# A minibinder against a Bradyrhizobium C-methyltransferase domain protein

The surface covered by the binder comprised an exposed β-strand, a helical face bearing aromatic side chains, and the loops nearby. It belonged to a C-methyltransferase domain-containing protein from Bradyrhizobium, possibly represented here by a single domain. All structures and binding effects described below were computed, and none was measured.

Target sequence: MELIDVQHIWTKGGSIRVTVQRAGGAKKPSAEVARFIAEEDRLGVDQPAYYAPYVKRIAAIRDELVAMADAAHAQGQLVAGYGVSVGTTALLPQFGLESKIDFLVDDDPKKGNVMAGPGYDIPILPPAALYERKPAFVVVFAWRYVDPIRAKHASYFAEGGKFVVPLPGISMVDSAV

Starting binder, 63 residues: SEQEEAERLAELRREFLRKAAKEMRKLDPDDPNAPKRKEIPLPPSLYPALGVPPVIEIYVDEN

Here is the predicted structure of the unmutated complex.
């Protein structure tokens, strides 16, 4: 198999499509293939130095989220998370939030009742729980989808609720728009 | 440490690329029962480094 094309596909939240053919096939590789390989080589995407700025950014976001969660808990308030996915299982430990998130919500009722991992079991509740339990803030683990999520929760923000969007950089959301 | 985490992420990227290459070698354009596309999800630990949970979609050109 040989690589003949590479495309960025933004409609799936930023994926890469590669097209291959048998070796010696009829199609010629696009110029995008050579550019893509050269750019990855230039950036060093397989080297630790490529990830060092990202690791520093994650550590800073972690420190801020943990401080916010600890402050909420010191005031007797709950902290929630929005989004139950494989991505959430990766982000919880990276942000140090395994023991800080009191419950998760997800729009999909088929996500089950508990997110379990090493040393944690976090209840999964319907989004109505945001209004029943009134957490101090909600960490949006489904950060790519913050715009459609925030649009659904104008009433939460009207009651003083806040979303905290951790990526690509930490930000606060306090309105549906 | 930050250096150890950066080394871990680099190794995950290399492991992912080896897995993708292995999956590409399993595609057979002459087998009518073989898949003509394959999605290979990025390991979840790399999602935040890329800002999105990327998928590699492999399309087999049938011509």
């Amino acid at each position: 198999m040989e690589l003949i094309d590479v495309q960025h596909i933004w409609t799936k939240g930023g994926s890469i499509r590669v097209t291959v053919q048998r070796a010696g096939g009829a199609k010629k590789p696009s110029a995008e293939v050579a550019r893509f390989i050269a750019e990855e080589d230039r950036l060093g995407v397989d080297q630790p130095a490529y990830y060092a700025p990202y690791v520093k950014r994650i550590a800073a976001i972690r420190d801020e989220l943990v401080a916010m969660a600890d402050a909420a808990h010191a005031q007797g308030q709950l902290v929630a998370g929005y989004g139950v996915s494989v991505g959430t299982t990766a982000l919880l430990p990276q942000f140090g939030l395994e023991s800080k998130i009191d419950f998760l919500v997800d729009d999909d009722p088929k996500k089950g009742n508990v997110m379990a991992g090493p040393g944690y079991d976090i209840p999964i509740l319907p989004p109505a729980a945001l209004y029943e339990r009134k957490p101090a803030f909600v960490v949006v683990f489904a950060w790519r989808y913050v715009d459609p999520i925030r649009a659904k929760h104008a009433s939460y923000f009207a009651e003083g609720g806040k979303f905290v969007v951790p990526l690509p950089g930490i930000s606060m959301v306090d309105s549906a728009v | 440490s930050e250096q150890e985490e950066a080394e871990r992420l680099a190794e995950l990227r290399r492991e992912f690329l080896r897995k993708a290459a292995k999956e590409m070698r399993k595609l057979d354009p002459d087998d009518p029962n073989a898949p003509k596309r394959k999605e290979i999800p990025l390991p979840p630990s790399l999602y935040p480094a890329l800002g999105v949970p990327p998928v590699i979609e492999i399309y087999v050109d049938e011509n």

The binder's first helix lay across the target's helical face, a loop ran beside target Tyr54, and its second strand paired with target residues Ile16 to Val20. Each trial was compared with the running best, initially this starting design. Residues belong to the binder unless attributed to the target.

## Trial 1. Position 9

The first replacement was leucine 9 to methionine, at a helix position that packed against target Tyr51 and Tyr54. Once it was made, the predicted interaction was roughly preserved, and the starting design was retained. Methionine reached the same rings, suggesting that either flexible hydrophobic side chain could cover them.

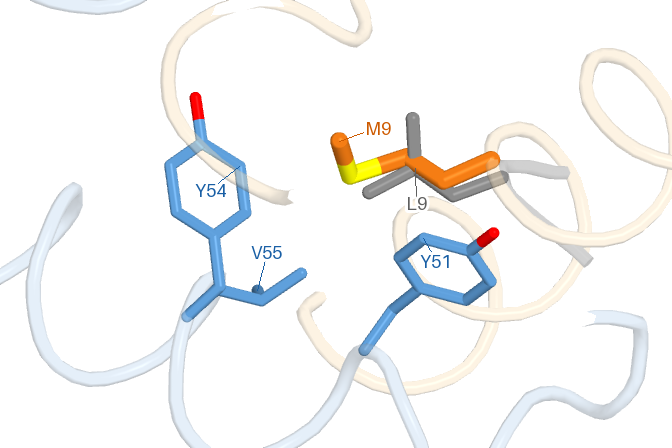
Leucine 9 (gray) to methionine (orange), with target Tyr51, Tyr54 and Val55 in blue. Only one of the repeated predictions is pictured each time, with dashes for its possible hydrogen bonds; the discussion ignores those that don't recur across predictions.

## Trial 2. Positions 13 and 54

This trial combined arginine 13 to tyrosine with proline 54 to glutamine. Helical Arg13 formed a salt bridge with target Glu40 and touched target Val45, while Pro54, in the loop, grazed target Gly14. With both installed, the binder was predicted to be superior and became the running best.

Tyr13 hydrogen-bonded to target Glu40 and packed on target Val45 and Asp46. Gln54 lay against target Gly13 and Gly14, forming a backbone hydrogen bond with the latter. Unlike proline, glutamine has a backbone NH, which may have helped extend the strand pairing, although neither replacement could be credited alone.

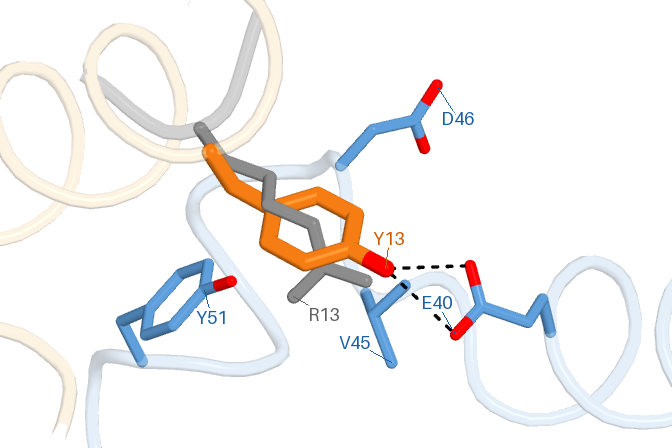
Arginine 13 to tyrosine, with target Glu40, Val45, Asp46 and Tyr51.

## Trial 3. Position 14

The replacement arginine 14 to histidine altered a helix residue that rested on target Asp46 and hydrogen-bonded to its backbone. The computed result was weaker binding, and the variant was dropped. No reliable complex emerged, but histidine, being shorter and mostly uncharged, probably could not reproduce arginine's reach toward this acidic residue.

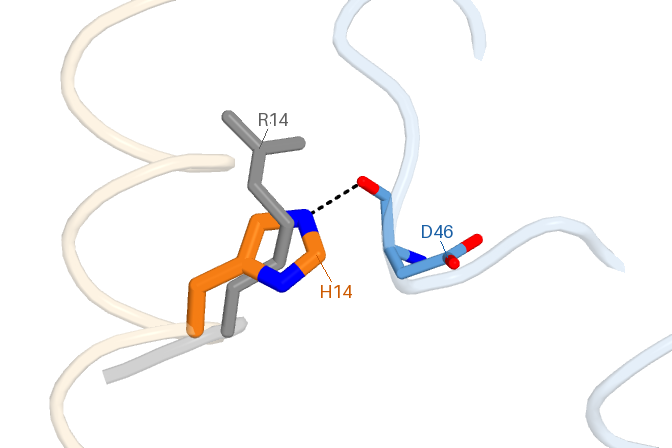
Arginine 14 to histidine, beside target Asp46.

## Trial 4. Positions 2 and 49

Here glutamate 2 to tryptophan accompanied alanine 49 to glutamate. Glu2, at the start of the helix, touched target Val55, and Ala49, in the loop, touched target Tyr54. The prediction for the pair was worse binding, so neither was kept. The binder's placement was uncertain. A carboxylate against the aromatic face may have been costly to desolvate, though the bulky tryptophan could also have been responsible.

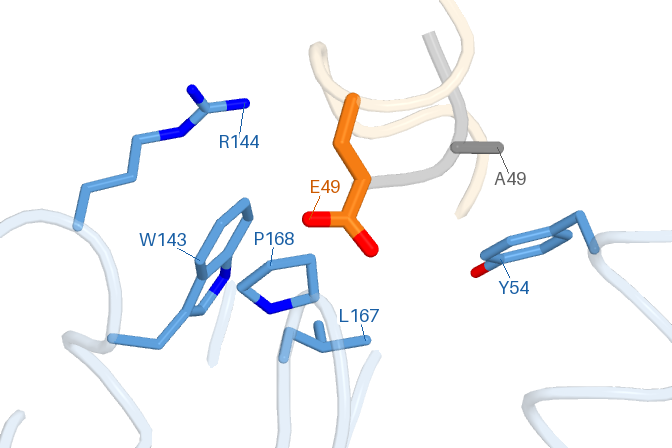
Alanine 49 to glutamate, laid onto the earlier design's pose, with target Tyr54, Trp143, Arg144 and Leu167.

## Trial 5. Positions 10, 51 and 61

The replacements were alanine 10 to methionine, glycine 51 to asparagine and aspartate 61 to glutamate. Ala10 sat against target Gln47, Pro48 and Tyr51, whereas loop residue Gly51 had no consistent partner. Asp61, just past the strand, touched target Ile4, paired with the backbone of target Val20 and formed a salt bridge with target Lys27.

As a variant of the running best, this was a weaker predicted binder and was set aside. Without a dependable structure, crowding at position 10 was a plausible cause but could not be separated from the other changes.

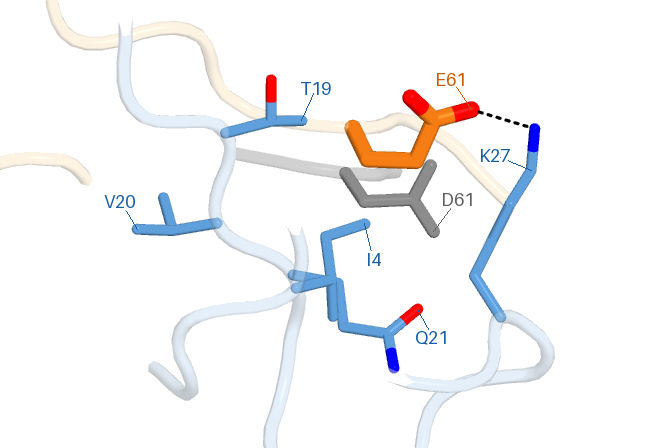
Aspartate 61 to glutamate, with target Ile4, Val20 and Lys27.

## Trial 6. Positions 7, 13 and 57

This variant carried glutamate 7 to arginine, tyrosine 13 to methionine and glutamate 57 to aspartate. Glu7 touched target Pro48, and Tyr13 bonded to target Glu40. In the strand, Glu57 paired with target Ile16 and Val18, and both packed and formed a salt bridge with target Arg17.

For this combination, the model expected binding to hold, leaving the running best unchanged. Arg7 still touched target Pro48, Met13 retained only target Val45, and Asp57 kept the pairing and salt bridge. The hydrogen bond at position 13 therefore seemed dispensable in this setting.

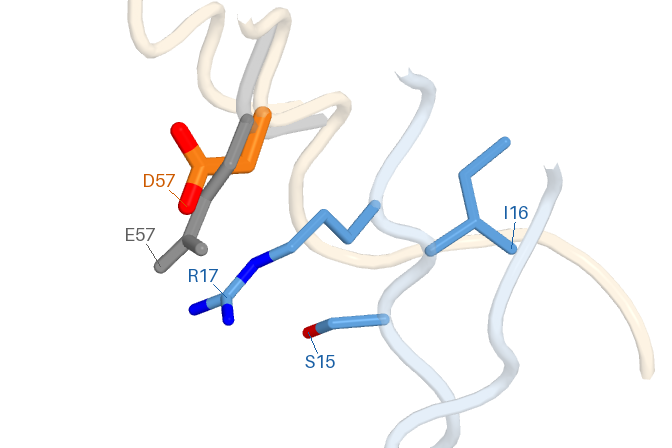
Glutamate 57 to aspartate, with target Ser15, Ile16 and Arg17.

## Trial 7. Positions 9 and 46

Leucine 9 to tyrosine was tested with leucine 46 to isoleucine. Both leucines, from helix and loop respectively, packed on target Tyr51, and Leu9 also met target Tyr54. Once these replacements were made, the predicted interaction was undermined, and they were discarded. The model found no convincing arrangement. A rigid ring may have fitted poorly where leucine and methionine had served, or isoleucine's branching may have disturbed the loop.

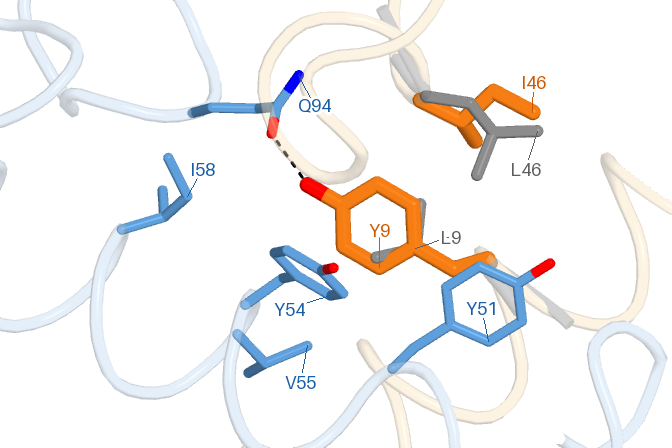
Leucine 9 to tyrosine and leucine 46 to isoleucine, with target Tyr51, Tyr54 and Val55.

## Trial 8. Positions 52 and 54

The loop received valine 52 to proline and glutamine 54 to leucine. Val52 lacked a stable contact, while Gln54 lay on target Gly13 and Gly14. With these installed, the binder was predicted to be about equivalent and was not adopted. Pro52 only brushed target Arg144. Leu54 kept the backbone bond to target Gly14, consistent with the main chain mattering more here than the side chain.

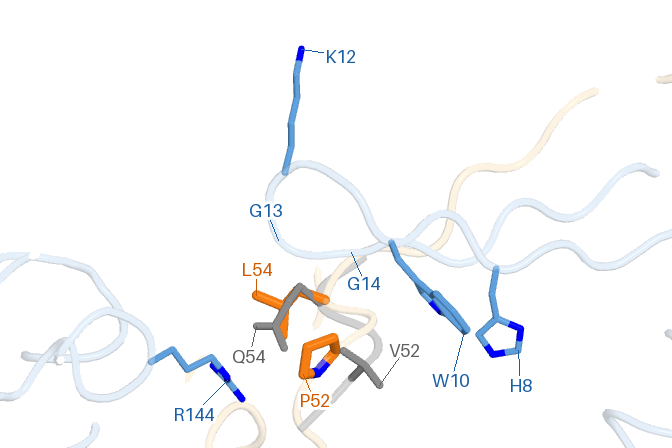
Glutamine 54 to leucine and valine 52 to proline, with target Lys12, Gly13, Gly14 and Arg144.

## Trial 9. Position 10

Alanine 10 to tryptophan was made alone, where the helix met target Gln47, Pro48 and Tyr51. The computed binding was much weaker, and alanine stayed. No trustworthy complex was obtained. A space suited to a methyl group probably could not admit an indole without displacing the helix, in keeping with the earlier variant containing methionine.

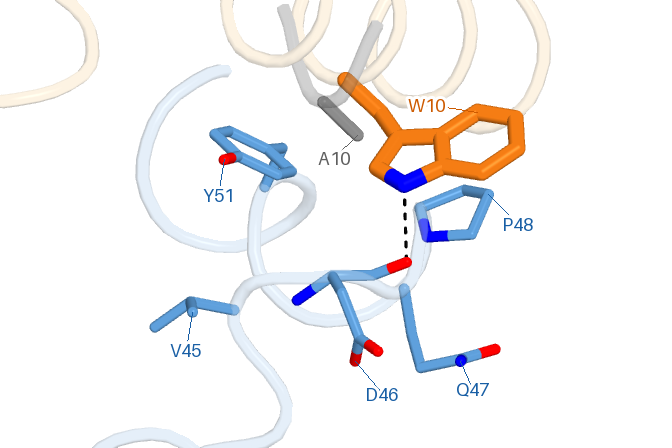
Alanine 10 to tryptophan, with target Gln47, Pro48 and Tyr51.

## Trial 10. Position 55

Valine 55 to glutamate changed a strand residue whose backbone paired with target Ile16. The prediction was no appreciable difference, so valine remained. Glu55 kept the pairing and formed a salt bridge with target Lys12, but the binder's Glu39 lost its own bridge to that lysine. One ion pair had apparently been traded for another.

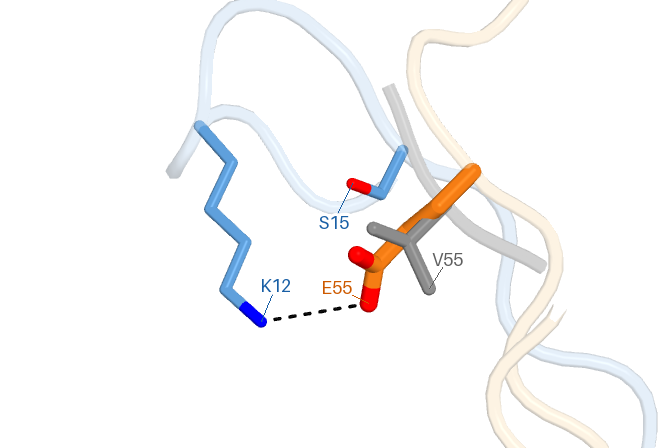
Valine 55 to glutamate, with target Lys12 and Ser15.

## Trial 11. Positions 2, 13 and 39

This trial joined glutamate 2 to tyrosine, tyrosine 13 to histidine and glutamate 39 to tyrosine. The outgoing residues respectively touched target Val55, hydrogen-bonded to target Glu40 and, from the first strand, formed a salt bridge with target Lys12. Relative to the running best, the variant was a weaker predicted binder and was not pursued. Its position on the target was unresolved, leaving the cause unclear, although both variants with an aromatic residue at position 2 had now fared worse.

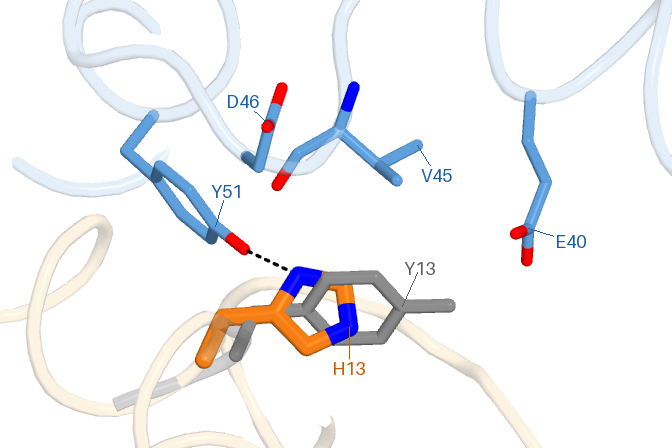
Tyrosine 13 to histidine, with target Glu40, Val45, Asp46 and Tyr51.

## Trial 12. Position 59

Tyrosine 59 to isoleucine altered a strand residue that packed on and hydrogen-bonded to target Arg17, while pairing with target Val18 and Val20. For this replacement, the model expected binding to hold, and tyrosine was retained. Isoleucine preserved the packing and backbone pairing, so the lost side-chain hydrogen bond probably contributed little.

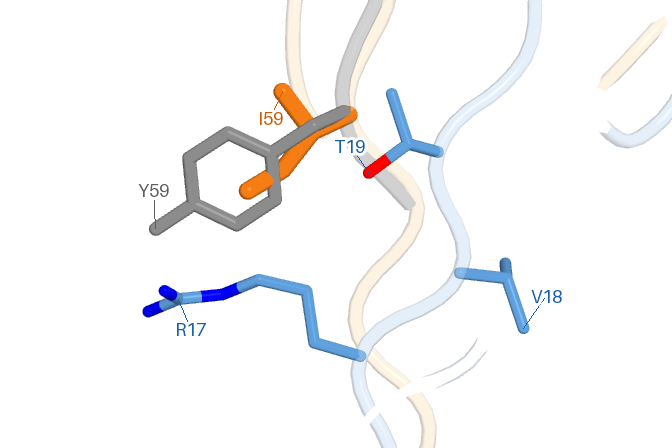
Tyrosine 59 to isoleucine, with target Arg17, Val18 and Thr19.

## Trial 13. Positions 48 and 60

Proline 48 to asparagine was paired with valine 60 to leucine. Pro48, in the loop, rested on target Tyr54 and Leu167, and Val60, in the strand, on target Met1. Once both were made, the predicted interaction was strengthened, giving a new running best.

Asn48 hydrogen-bonded to target Trp143 and the backbone of target Gly87, while packing on target Leu91 and Leu167. Leu60 reached target Val20 as well as Met1. The amide may have satisfied polar groups that proline could not, and leucine may have added hydrophobic coverage, but their shares were not resolved.

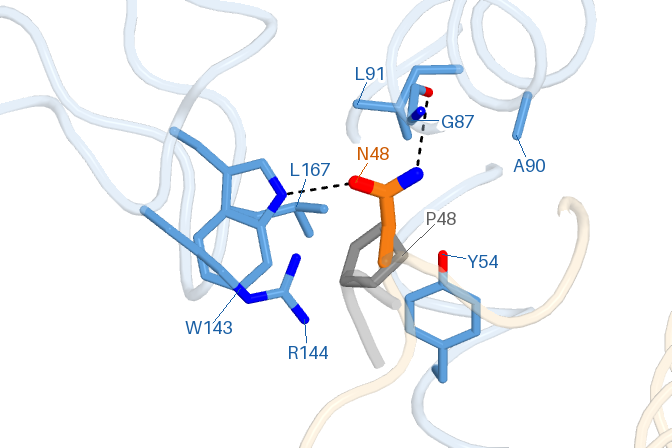
Proline 48 to asparagine, with target Tyr54, Gly87, Leu91, Trp143 and Leu167.

## Trial 14. Position 49

Alanine 49 to valine enlarged a loop residue lying against target Tyr51 and Tyr54. With valine installed, the binder was predicted to be superior, and the replacement was carried forward. Its partners were unchanged, so the contacts alone did not explain the gain. Valine plausibly filled the space against the rings more fully, without the charge of the glutamate tried earlier.

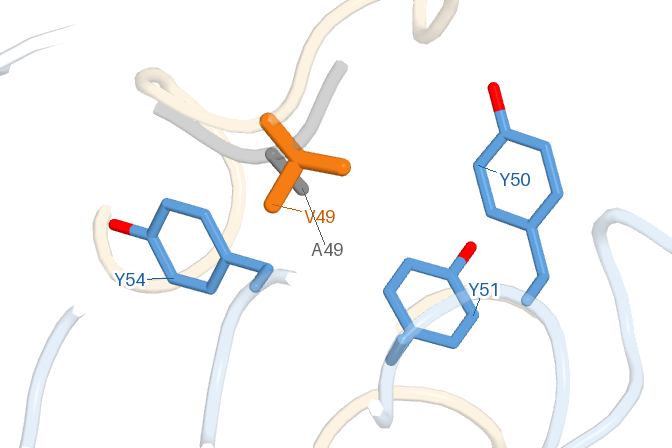
Alanine 49 to valine, with target Tyr50, Tyr51 and Tyr54.

## Trial 15. Positions 10, 13 and 50

The replacements were alanine 10 to serine, tyrosine 13 to leucine and leucine 50 to alanine. Ala10 lay against target Gln47, Pro48 and Tyr51, and Tyr13 bonded to target Glu40. Loop residue Leu50 packed on target Trp143 and made a backbone hydrogen bond to target Tyr50.

The computed binding was far weaker, and all three were rejected. Ser10 kept alanine's neighbors, Leu13 lost target Glu40 but touched target Tyr51, and Ala50 kept its backbone bond but lost target Trp143. Since the variant with Met13 had tolerated losing the glutamate contact, a confined serine hydroxyl or the uncovered tryptophan seemed likelier causes.

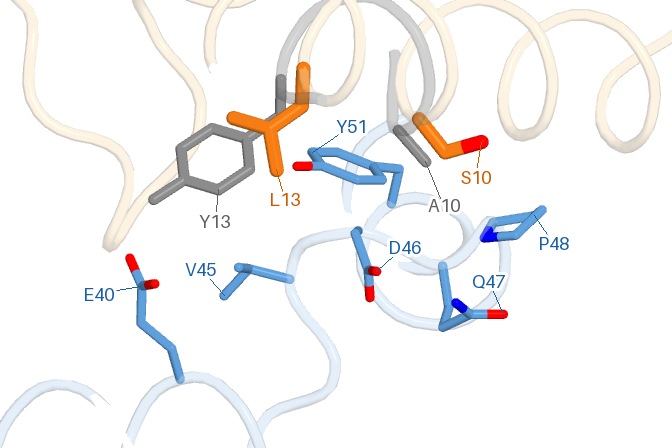
Alanine 10 to serine and tyrosine 13 to leucine, with target Glu40, Val45, Gln47, Pro48 and Tyr51.

## Trial 16. Positions 47 and 57

Tyrosine 47 to phenylalanine was combined with glutamate 57 to phenylalanine. Tyr47, in the loop, packed on target Val86 and Gly87 and bonded through its backbone to target Arg144, while Glu57 formed a salt bridge with target Arg17. The prediction was essentially no difference, and the running best stood. Phe47 reproduced tyrosine's contacts. Phe57 kept the strand pairing and spread over target Ile9, Thr11, Ser15 and Arg17, perhaps compensating for the lost salt bridge.

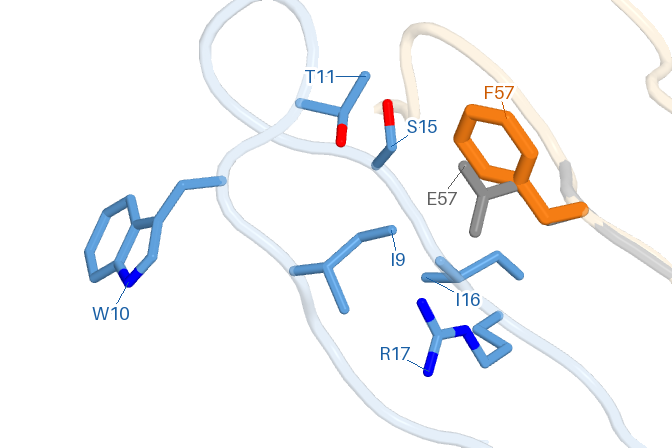
Glutamate 57 to phenylalanine, with target Ile9, Thr11, Ser15 and Arg17.

## Trial 17. Positions 45, 47 and 52

The loop received serine 45 to aspartate, tyrosine 47 to arginine and valine 52 to leucine. Ser45 made a backbone hydrogen bond to target Gln94, Tyr47 contacted target Val86, Gly87 and Arg144, and Val52 only skimmed target Gly13, Val45, Tyr50 and Tyr51. This variant was a stronger predicted binder than the running best and succeeded it.

Asp45 made only slight contacts, and Arg47 retained target Val86 and the backbone bond to target Arg144. Leu52 now packed on target Val45, Tyr50 and Tyr51. Its longer reach into this hydrophobic patch was an attractive explanation, though it was not tested alone.

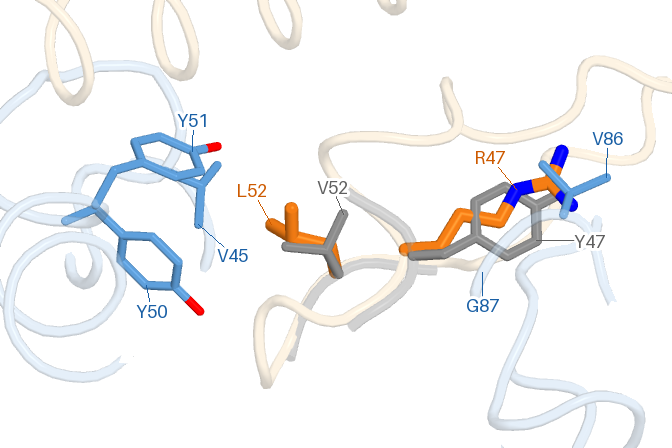
Valine 52 to leucine and tyrosine 47 to arginine, with target Val45, Tyr50, Tyr51, Val86 and Gly87.

## Trial 18. Positions 25, 27 and 52

This trial combined arginine 25 to methionine, leucine 27 to proline and leucine 52 to phenylalanine. Arg25, late in the helix, grazed target Met1, and Leu27, just beyond it, grazed target Met1 and Val20. Leu52 packed on target Val45, Tyr50 and Tyr51.

For this set, the model expected binding to fall sharply, and it was abandoned. Met25 packed on target Met1, Pro27 remained peripheral, and Phe52 kept leucine's partners. However, Ala6, Leu46 and Asn48 lost contact with target Ala52, Tyr51 and Tyr54, respectively. The larger ring may have displaced neighboring residues, or proline may have strained the end of the helix.

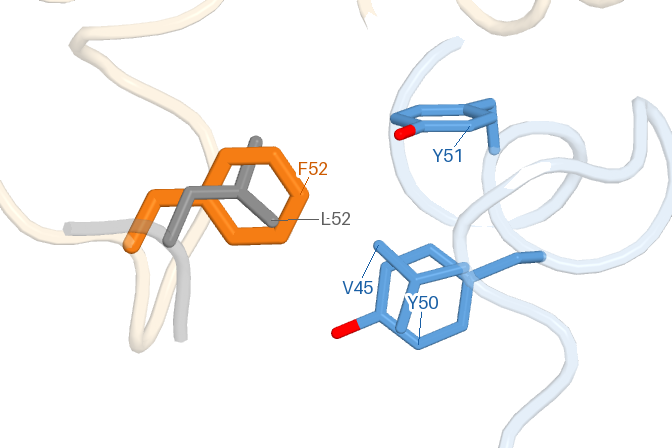
Leucine 52 to phenylalanine, with target Val45, Tyr50 and Tyr51.

## The resulting design and what the target favored

The best design overall came from trial 17 and carried Tyr13, Asp45, Arg47, Asn48, Val49, Leu52, Gln54 and Leu60. Its interface was modelled with confidence, and its predicted binding was far better than that of the starting design.

Final binder: SEQEEAERLAELYREFLRKAAKEMRKLDPDDPNAPKRKEIPLPPDLRNVLGLPQVIEIYLDEN

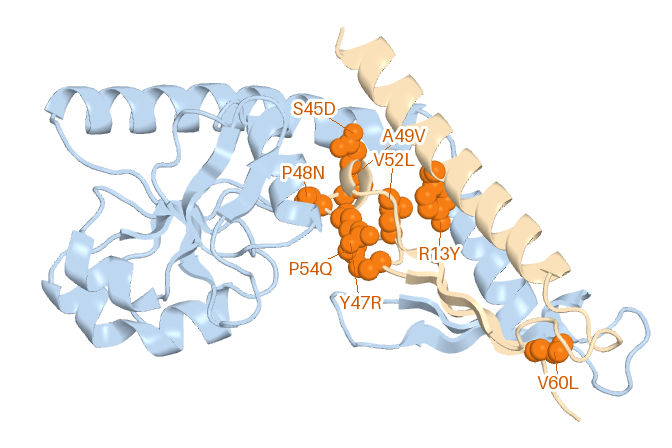
The final complex, with the target in pale blue, the binder in pale orange and the side chains that differ from the start as orange spheres.

The predictions favored moderately sized aliphatic side chains over target Tyr50, Tyr51 and Tyr54: leucine or methionine at binder position 9, valine at 49 and leucine at 52. They also favored keeping Ala10 where the helix approached closely and Arg14 against target Asp46. The preferred designs had Tyr13 near target Glu40, Asn48 bonded to target Gly87 and Trp143, Leu50 covering that tryptophan and Leu60 on target Met1 and Val20, although these residues were only assessed in combination.

Along the target strand, the predictions favored continuous backbone pairing from binder positions 54 to 61, with considerable freedom in the side chains at 54, 55, 57 and 59. The clearest things to avoid were bulk at position 10 and histidine in place of Arg14. On the weaker evidence of combined replacements, the predictions also disfavored aromatic rings at 2, 9 and 52, a charge at 49, and shortening Leu50.